Interviewer: A histidine sits on a helix of our target, a polynucleotide kinase from Phyllobacteriaceae, facing a 76-residue minibinder.

The target sequence: MSGWIGVDFDRTLAVYNGWKGYNHLGEPIMPMVDRIKRWLANGVEVRIFTARWCDVENRQTLQTLMHAWLAKLDIPPLKITNEKDFDTIEIWDDIAVGVEPNTGQCRMGPTGRPLW

The starting binder: GKYKYFYLPGFSEEDTELYWQILKLLFEPKDEKTFEKKALKILKKMDKEDAEIVIDNVEQVSKKYAKKLRKIFKKV

Folding the sequences together gives this model.
């Protein structure tokens, strides 16, 4: 399979109970961890897709913290990004709204907002 | 390869695997002699520039372990 799946970190891969600093990472959400492991075992590229990567000055520290967090779970050091590219095939994110292609219709989303 | 999608920029697949081994070593229960033995074995295999980058990265999360790794790296 060509391309990569992006997985958000806070509330998707790790428990999040409010911002506690750029260097605090929550406990793993094991169903998502196990899903990532299955993808990796089947040769699918996975990247951490996180807003935390917007903090450019702290990227080196964040990268090492996240890679250490992943290593505790026996997951290799995944690429970290906050951008899609032409090889992005899926995004797993608690705030994402699914859309039906070419229709302007949503399939589902977490917010419950009116579809105005 | 089994790690072709994981890397630090500029690292070979082999050095990316060795980086992963260093990170796992930090969290294993072990005594000082076991840590030194395993870390020396890993660092001897790494490109010297890559090893310096890994140790600098470890410093961001643990000054204690970075200091130990630098001491061991001098033996390489």
């Amino acid at each position: 399979m060509s391309g990569w799946i992006g997985v958000d970190f806070d509330r998707t891969l790790a428990v999040y109970n409010g911002w506690k600093g750029y260097n605090h990472l929550g406990e793993p959400i094991m169903p998502m961890v196990d899903r990532i492991k299955r993808w990796l075992a089947n040769g699918v590229e996975v990247r951490i897709f996180t807003a935390r990567w917007c903090d450019v000055e702290n990227r080196q520290t964040l990268q090492t913290l996240m890679h250490a967090w992943l290593a505790k779970l026996d997951i290799p050091p995944l690429k970290i990004t906050n951008e899609k590219d032409f090889d992005t095939i899926e995004i797993w994110d608690d705030i994402a709204v699914g859309v039906e292609p070419n229709t302007g219709q949503c399939r589902m989303g977490p917010t419950g907002r009116p579809l105005w | 390869g089994k790690y072709k999608y994981f890397y630090l920029p500029g690292f070979s697949e082999e050095d990316t695997e060795l980086y992963w081994q260093i990170l796992k070593l930090l969290f294993e229960p072990k005594d000082e002699k076991t840590f030194e033995k395993k870390a020396l074995k890993i660092l001897k295999k790494m490109d010297k520039e890559d090893a310096e980058i890994v140790i600098d990265n470890v410093e961001q999360v643990s000054k204690k372990y970075a200091k130990k790794l630098r001491k061991i790296f001098k033996k390489v």

How do they meet?

Designer: All the structures and outcomes here are computed predictions, not measurements. That histidine, the target's His67, hydrogen-bonds to Tyr19 in the binder's first helix. From the same binder helix, Trp20, Leu23, Lys24 and Phe27 cover the target's helix and following loop, out to Pro77. The binder's third helix lies against target residues Gln60 to Leu65, and its N-terminal loop touches the target's Pro76.

Interviewer: Following Leu8→Asn, how does the binder compare with the starting design?

Designer: It is predicted to bind comparably. Leu8, in the N-terminal loop, only grazes the target's Gln63, and asparagine finds no lasting partner, so there seems little to lose. The start remains the working design.

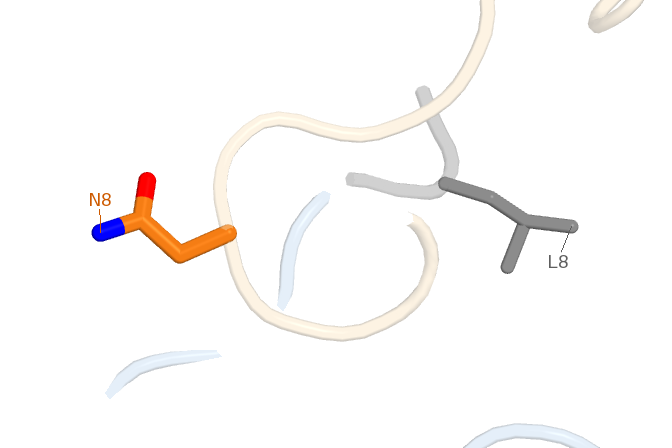
Leu8→Asn, with the old side chain gray and the new one orange; target residues, blue in these close-ups, are too distant to appear. In every panel, a dashed line is a polar contact in that particular model; the text goes by what most predictions agree on, which may be fewer bonds.

Interviewer: Will Tyr19→His + Phe27→Asn let the binder engage the target more strongly?

Designer: No, far less strongly, by prediction. Tyr19 rests on the target's His67 and Pro77, and Phe27 on its Ala68 and Lys72. Smaller, more polar replacements probably cover these surfaces poorly, but the variant has no reliable pose to inspect.

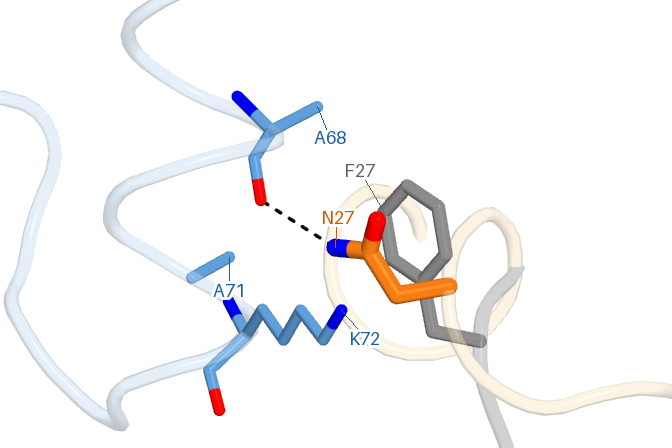
Phe27→Asn beside the target's Ala68, Ala71 and Lys72.

Interviewer: Does Tyr3→Phe + Phe27→Leu improve affinity?

Designer: No, predicted affinity drops. Loop residue Tyr3, which lies against the target's Pro76, loses its hydroxyl, and position 27 loses its ring while staying hydrophobic. The binder's placement becomes uncertain, and either mutation could be responsible.

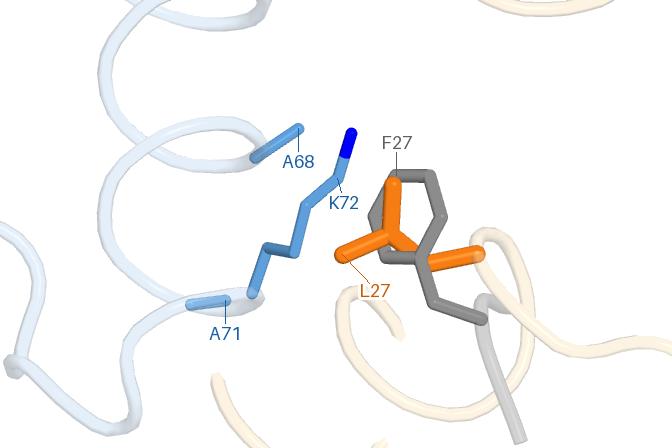
Phe27→Leu near the target's Ala68, Ala71 and Lys72.

Interviewer: After Gln60→Leu, does the binder attach better than before?

Designer: Yes, it is expected to attach better. The binder's Gln60, in the third helix, hydrogen-bonds to the target's Thr61. Leucine gives up that bond but packs against both Thr61 and the target's own Gln60, while the binder's Tyr5 gains contact with the target's Leu40. Covering the carbon atoms of polar side chains may be worth more here than a hydrogen bond that water can replace. This becomes the working design.

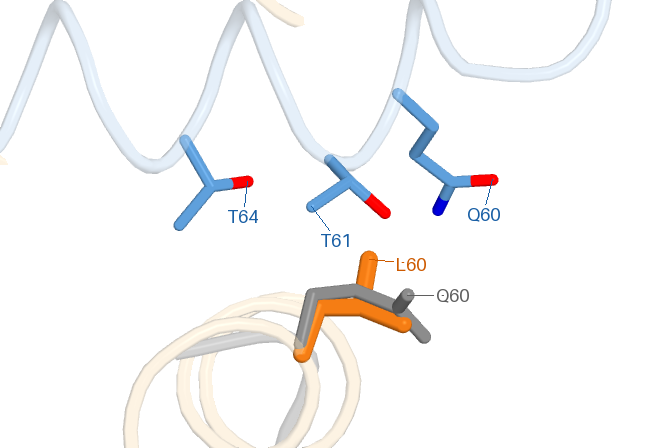
The binder's Gln60→Leu with the target's Gln60, Thr61 and Thr64.

Interviewer: How does Tyr5→Asn + Phe6→Leu compare with the working design?

Designer: It binds far better in the prediction, and the pose shifts. Tyr5 leaves the target's Leu40, Pro76 and Leu78, and Asn5 meets its Lys79. Phe6 has a backbone hydrogen bond to the target's Pro77 and touches Lys79; Leu6 instead lies against Trp53, its backbone bonding to Gln63. The binder's Lys4 lets go of the target's Glu45. Smaller side chains may let the loop settle differently, though neither mutation can be credited alone. Both are carried forward.

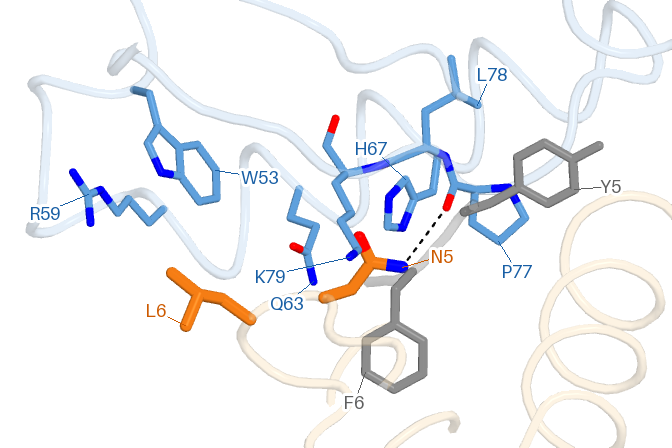
Tyr5→Asn + Phe6→Leu among target residues including Trp53, Gln63, Pro77 and Lys79.

Interviewer: Does Tyr7→Arg + Leu8→Asp make for stronger engagement?

Designer: No, it is modelled as weaker. Tyr7 lies against the target's Arg59 and Gln60, whereas arginine only brushes Gln63, and Asp8 loses leucine's faint contacts. Replacing a ring with a positive charge near the target's arginine is a plausible cost.

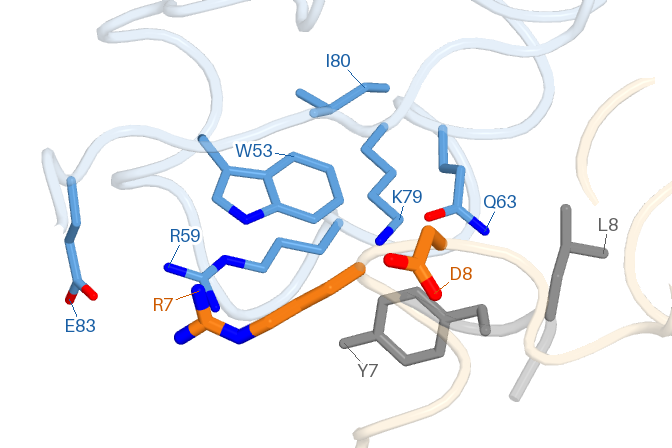
Tyr7→Arg + Leu8→Asp near target residues including Trp53, Arg59 and Gln63.

Interviewer: Is affinity improved by Leu6→Pro + Leu60→Asn?

Designer: No, computed affinity falls. Proline, which has no backbone NH to donate, loses Leu6's contacts with the target's Trp53 and Gln63. Asn60 keeps the target's Thr61 but no longer covers its Gln60. A new hydrogen bond from the binder's Asn5 to the target's Gln63 apparently cannot compensate.

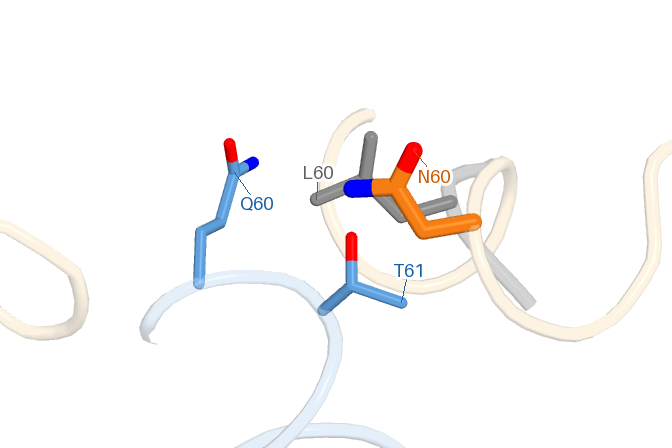
Leu60→Asn facing the target's Gln60 and Thr61.

Interviewer: With Asn5→Gln + Lys24→Leu, does the binder attach better?

Designer: No, it is predicted to attach far less well. Leu24 still touches the target's Ala71 but, being uncharged, cannot keep lysine's salt bridge to Asp74. Gln5 loses the target's Lys79, and the binder's Leu6 comes away from Trp53 and Gln63. Both helix and loop may contribute to the decline.

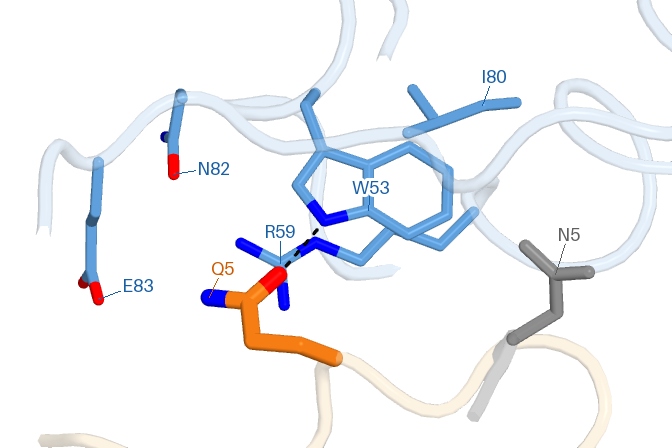
Asn5→Gln near target residues including Trp53, Arg59 and Ile80.

Interviewer: Where does Lys2→Ala + Leu8→Lys stand against the working design?

Designer: Its predicted binding is far worse. Neither loop position holds the target firmly before or after, so direct contacts explain little. The effect may be indirect: the binder's Leu6 loses the target's Trp53 and Gln63, while Tyr3 picks up the target's Gln60.

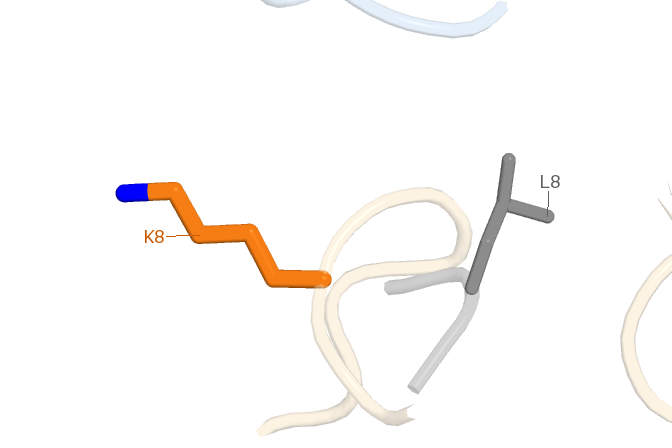
Leu8→Lys, with no target residue near enough to draw.

Interviewer: Will Thr16→Pro + Tyr19→Arg strengthen engagement?

Designer: No, the prediction is far weaker, with no dependable pose. Thr16 only skims the target's Pro77, but proline can disrupt the binder's first helix. Arginine, meanwhile, replaces the ring lying against the target's His67 and Pro77 with a flexible, charged chain.

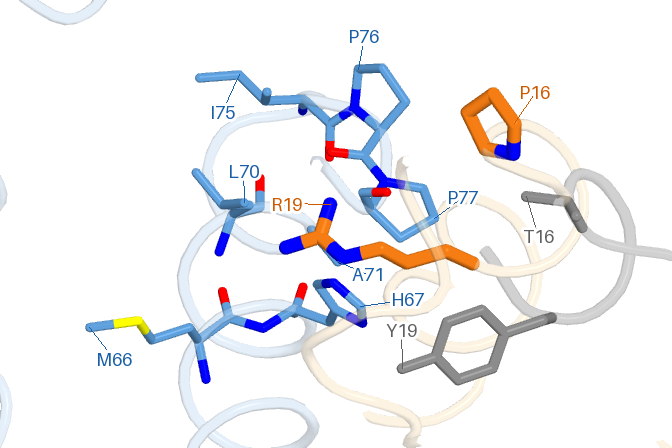
Thr16→Pro + Tyr19→Arg by target residues including His67, Pro76 and Pro77.

Interviewer: Does Tyr19→Met improve affinity?

Designer: No, predicted affinity drops steeply, and the binder cannot be placed with confidence. This single mutation isolates position 19. Methionine is hydrophobic but lacks the flat ring and the hydroxyl, so I infer that the target's His67 and Pro77 suit tyrosine's combination of packing and hydrogen bonding. That also fits the histidine and arginine designs.

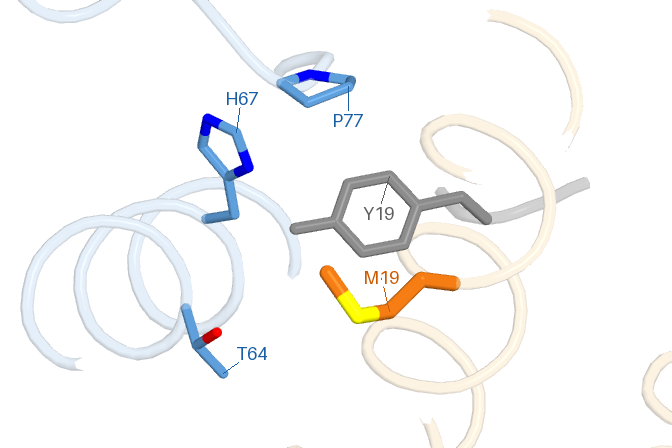
Tyr19→Met with the target's Thr64, His67 and Pro77.

Interviewer: After Leu6→Phe + Phe27→Leu, is attachment better?

Designer: No, it is expected to be far poorer, and the pose moves. Restoring Phe6 trades the target's Trp53 and Gln63 for glancing contact with Pro77 and Lys79. Leu27 keeps the target's Lys72 but exchanges Ala68 for Ala71, which the binder's Lys24 no longer touches. Leucine may fill that space less well than a ring, though the loop changes too.

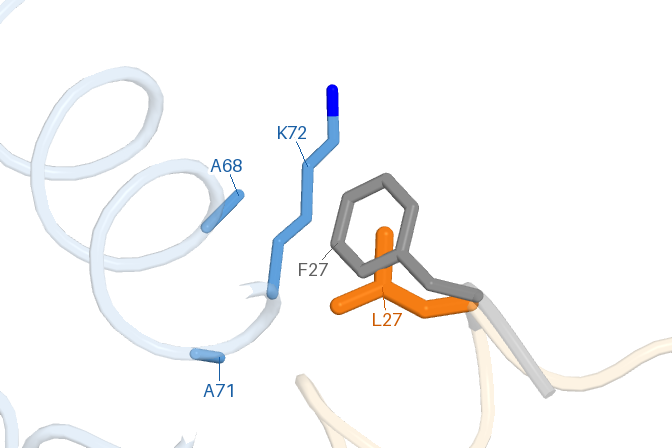
Phe27→Leu alongside the target's Ala68, Ala71 and Lys72.

Interviewer: Following Phe27→Ile + Val61→Asn, how does binding compare?

Designer: It is predicted to be far worse, and no trustworthy pose emerges. Isoleucine removes the ring over the target's Ala68 and Lys72. Asparagine puts a polar amide where the third helix's Val61 meets the target's Thr64 and Leu65. Both hydrophobic patches could suffer.

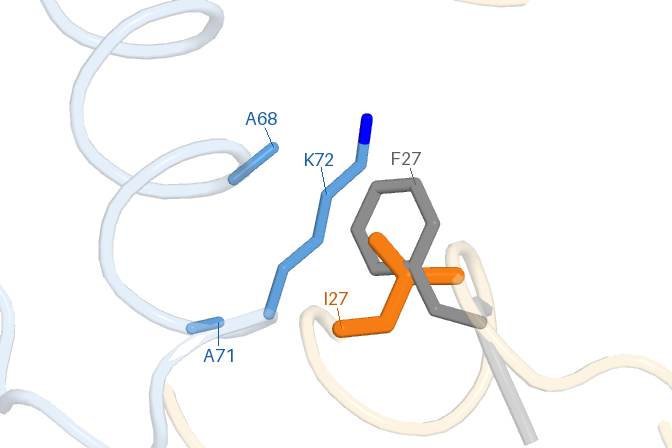
Phe27→Ile next to the target's Ala68, Ala71 and Lys72.

Interviewer: Will Leu6→Arg + Leu8→Val let it engage more strongly?

Designer: No, less strongly in the model. The pose shifts: position 6 leaves the target's Trp53 and Gln63 for Pro76, and Val8 meets Pro77. The binder's Lys4 and Asn5 gain contacts with the target's Glu45, Leu40 and Val44, while Trp20 loses its touch on Asp74. These exchanges do not clearly explain the decline.

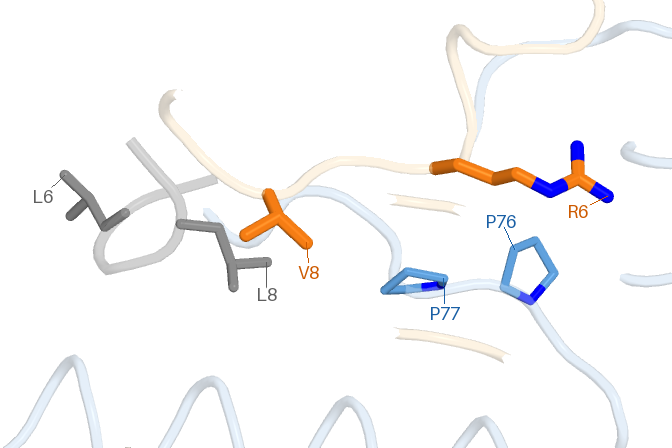
Leu6→Arg + Leu8→Val beside the target's Pro76 and Pro77.

Interviewer: Does Leu40→Lys + Asn57→Leu improve affinity?

Designer: Yes, predicted affinity improves greatly. The binder's position 40, in the second helix, has no stable target contact either way. In the third helix, Asn57 hydrogen-bonds to the target's Gln60 and touches Thr64; leucine simply packs against that glutamine, echoing the mutation at position 60.

The pose also shifts. The binder's Leu6 leaves the target's Trp53 and Gln63, and Trp20 leaves Asp74. Lys4 meets the target's Glu45, and Asn5 touches the target's Leu40 and hydrogen-bonds to the backbone of Val44. Similar loop contacts appear with Leu6→Arg + Leu8→Val, so they alone seem insufficient. The two mutations share the credit, and this becomes the working design.

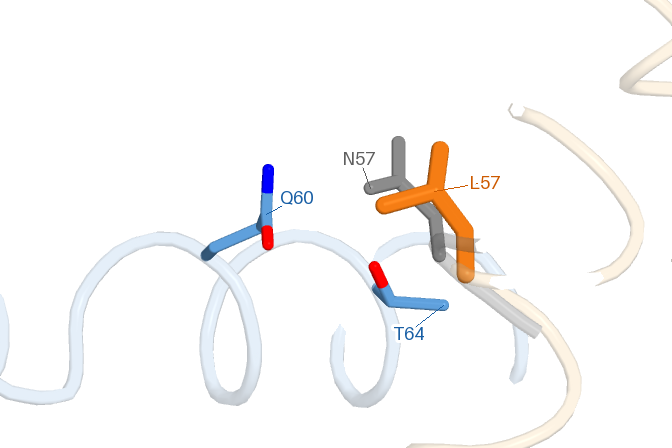
Asn57→Leu against the target's Gln60 and Thr64.

Interviewer: After Thr16→Trp + Leu57→Gln, does it attach better?

Designer: No, far less well, the prediction says. Trp16 makes fuller contact with the target's Pro77 than threonine, and Gln57 keeps the target's Gln60 while adding a hydrogen bond to Thr64. Yet the pose shifts, and the binder's Lys4 and Asn5 lose the target's Glu45, Leu40 and Val44. The local gains may come at the loop's expense.

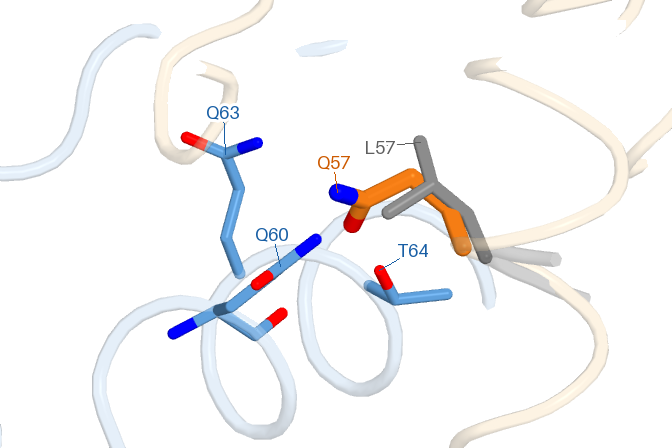
Leu57→Gln with the target's Gln60, Gln63 and Thr64.

Interviewer: How does the binder fare with Trp20→Phe + Lys24→Leu?

Designer: Its modelled binding is far worse, with the pose left uncertain. Trp20 spans the target's Ala71, Ile75, Pro76 and Pro77 and hydrogen-bonds to the Ile75 backbone. Phenylalanine is smaller and lacks the indole NH for that bond, while Leu24 cannot pair with the target's Asp74. Either loss could matter.

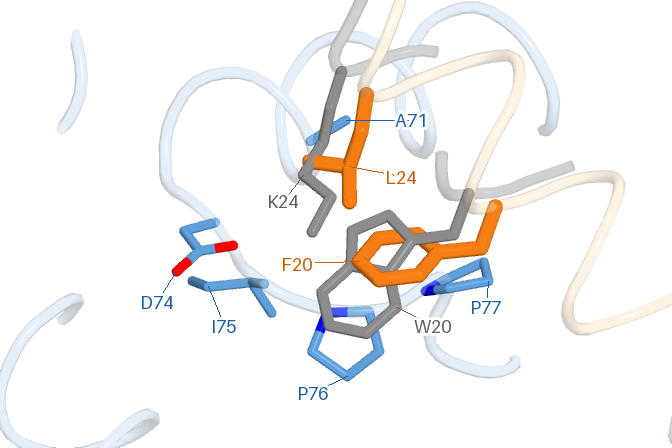
Trp20→Phe + Lys24→Leu by the target's Ala71, Asp74, Ile75, Pro76 and Pro77.

Interviewer: Does Asn5→Glu + Lys24→Phe give stronger engagement?

Designer: No, it is computed to be far weaker. Asn5 nestles among the target's Leu40, Glu45 and Leu78, bonding to the backbones of Val44 and Val46. Glutamate holds none of these, perhaps because its side chain cannot donate hydrogen bonds and is repelled by Glu45. Phe24 touches the target's Asp74 without a salt bridge. The pose moves, and the binder's Lys4, Leu6 and Tyr7 lose contacts too.

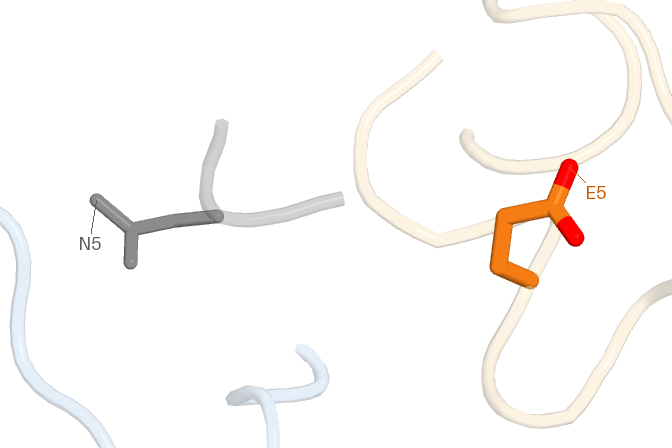
Asn5→Glu, with no target residue within drawing distance.

Interviewer: Is affinity any higher with Lys24→Leu + Leu57→Arg?

Designer: No, predicted affinity drops. Arg57 exchanges packing on the target's Gln60 for hydrogen bonds to Gln63 and Thr64. Leu24 keeps the target's Ala71 but forfeits the Asp74 salt bridge, and the binder's Trp20 slips off Ala71. The new bonds apparently do not cover the losses.

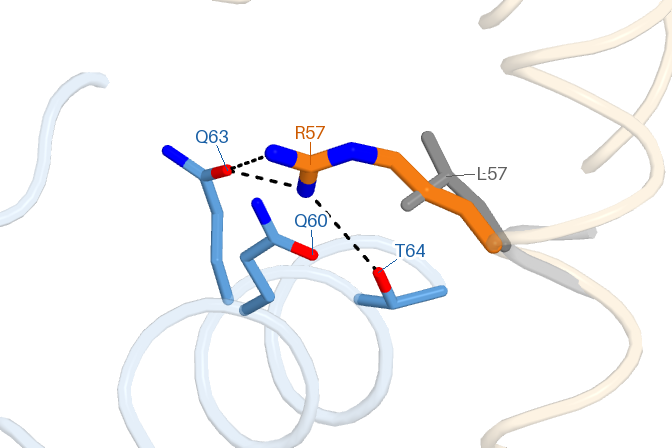
Leu57→Arg near the target's Gln60, Gln63 and Thr64.

Interviewer: Which design is best overall?

Designer: The one carrying Tyr5→Asn + Phe6→Leu + Leu40→Lys + Asn57→Leu + Gln60→Leu. It is predicted to bind far better than the start, with a confidently modelled interface.

Its sequence: GKYKNLYLPGFSEEDTELYWQILKLLFEPKDEKTFEKKAKKILKKMDKEDAEIVIDLVELVSKKYAKKLRKIFKKV

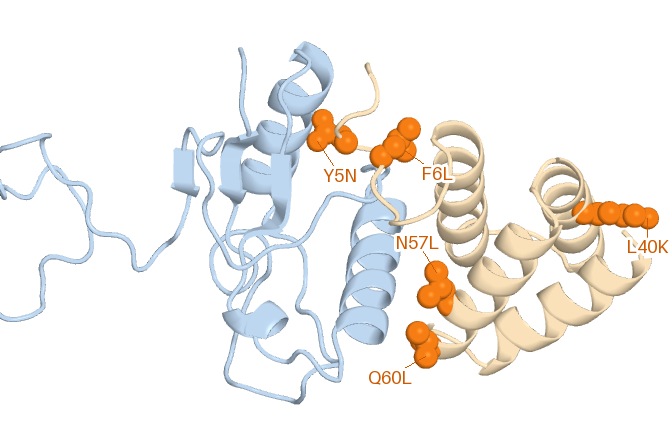
The final complex, with the target pale blue, the binder pale orange and side chains that differ from the start as orange spheres.

Interviewer: What does this target want from a binder?

Designer: The predictions favor keeping the first helix's face: Tyr19 on the target's His67 and Pro77, Trp20 across Ile75 to Pro77, Leu23 on His67 and Ala68, Lys24 paired with Asp74, and Phe27 over Ala68 and Lys72. The evidence is firmest for Tyr19, since Trp20, Lys24 and Phe27 change only alongside other mutations, and Leu23 goes untested.

On the third helix, they favor aliphatic side chains: Leu57 and Leu60 around the target's Gln60, and Val61 on its Thr64 and Leu65. In the loop, they favor a small amide at position 5, bonding to the backbone of the target's Val44 and Val46, and leucine at 6, with Tyr7's backbone bonding to the target's Pro77.

They argue against removing the first helix's aromatic rings or the charge at 24, putting charges at loop positions 5 to 8, and trading the third helix's packing for polar contacts.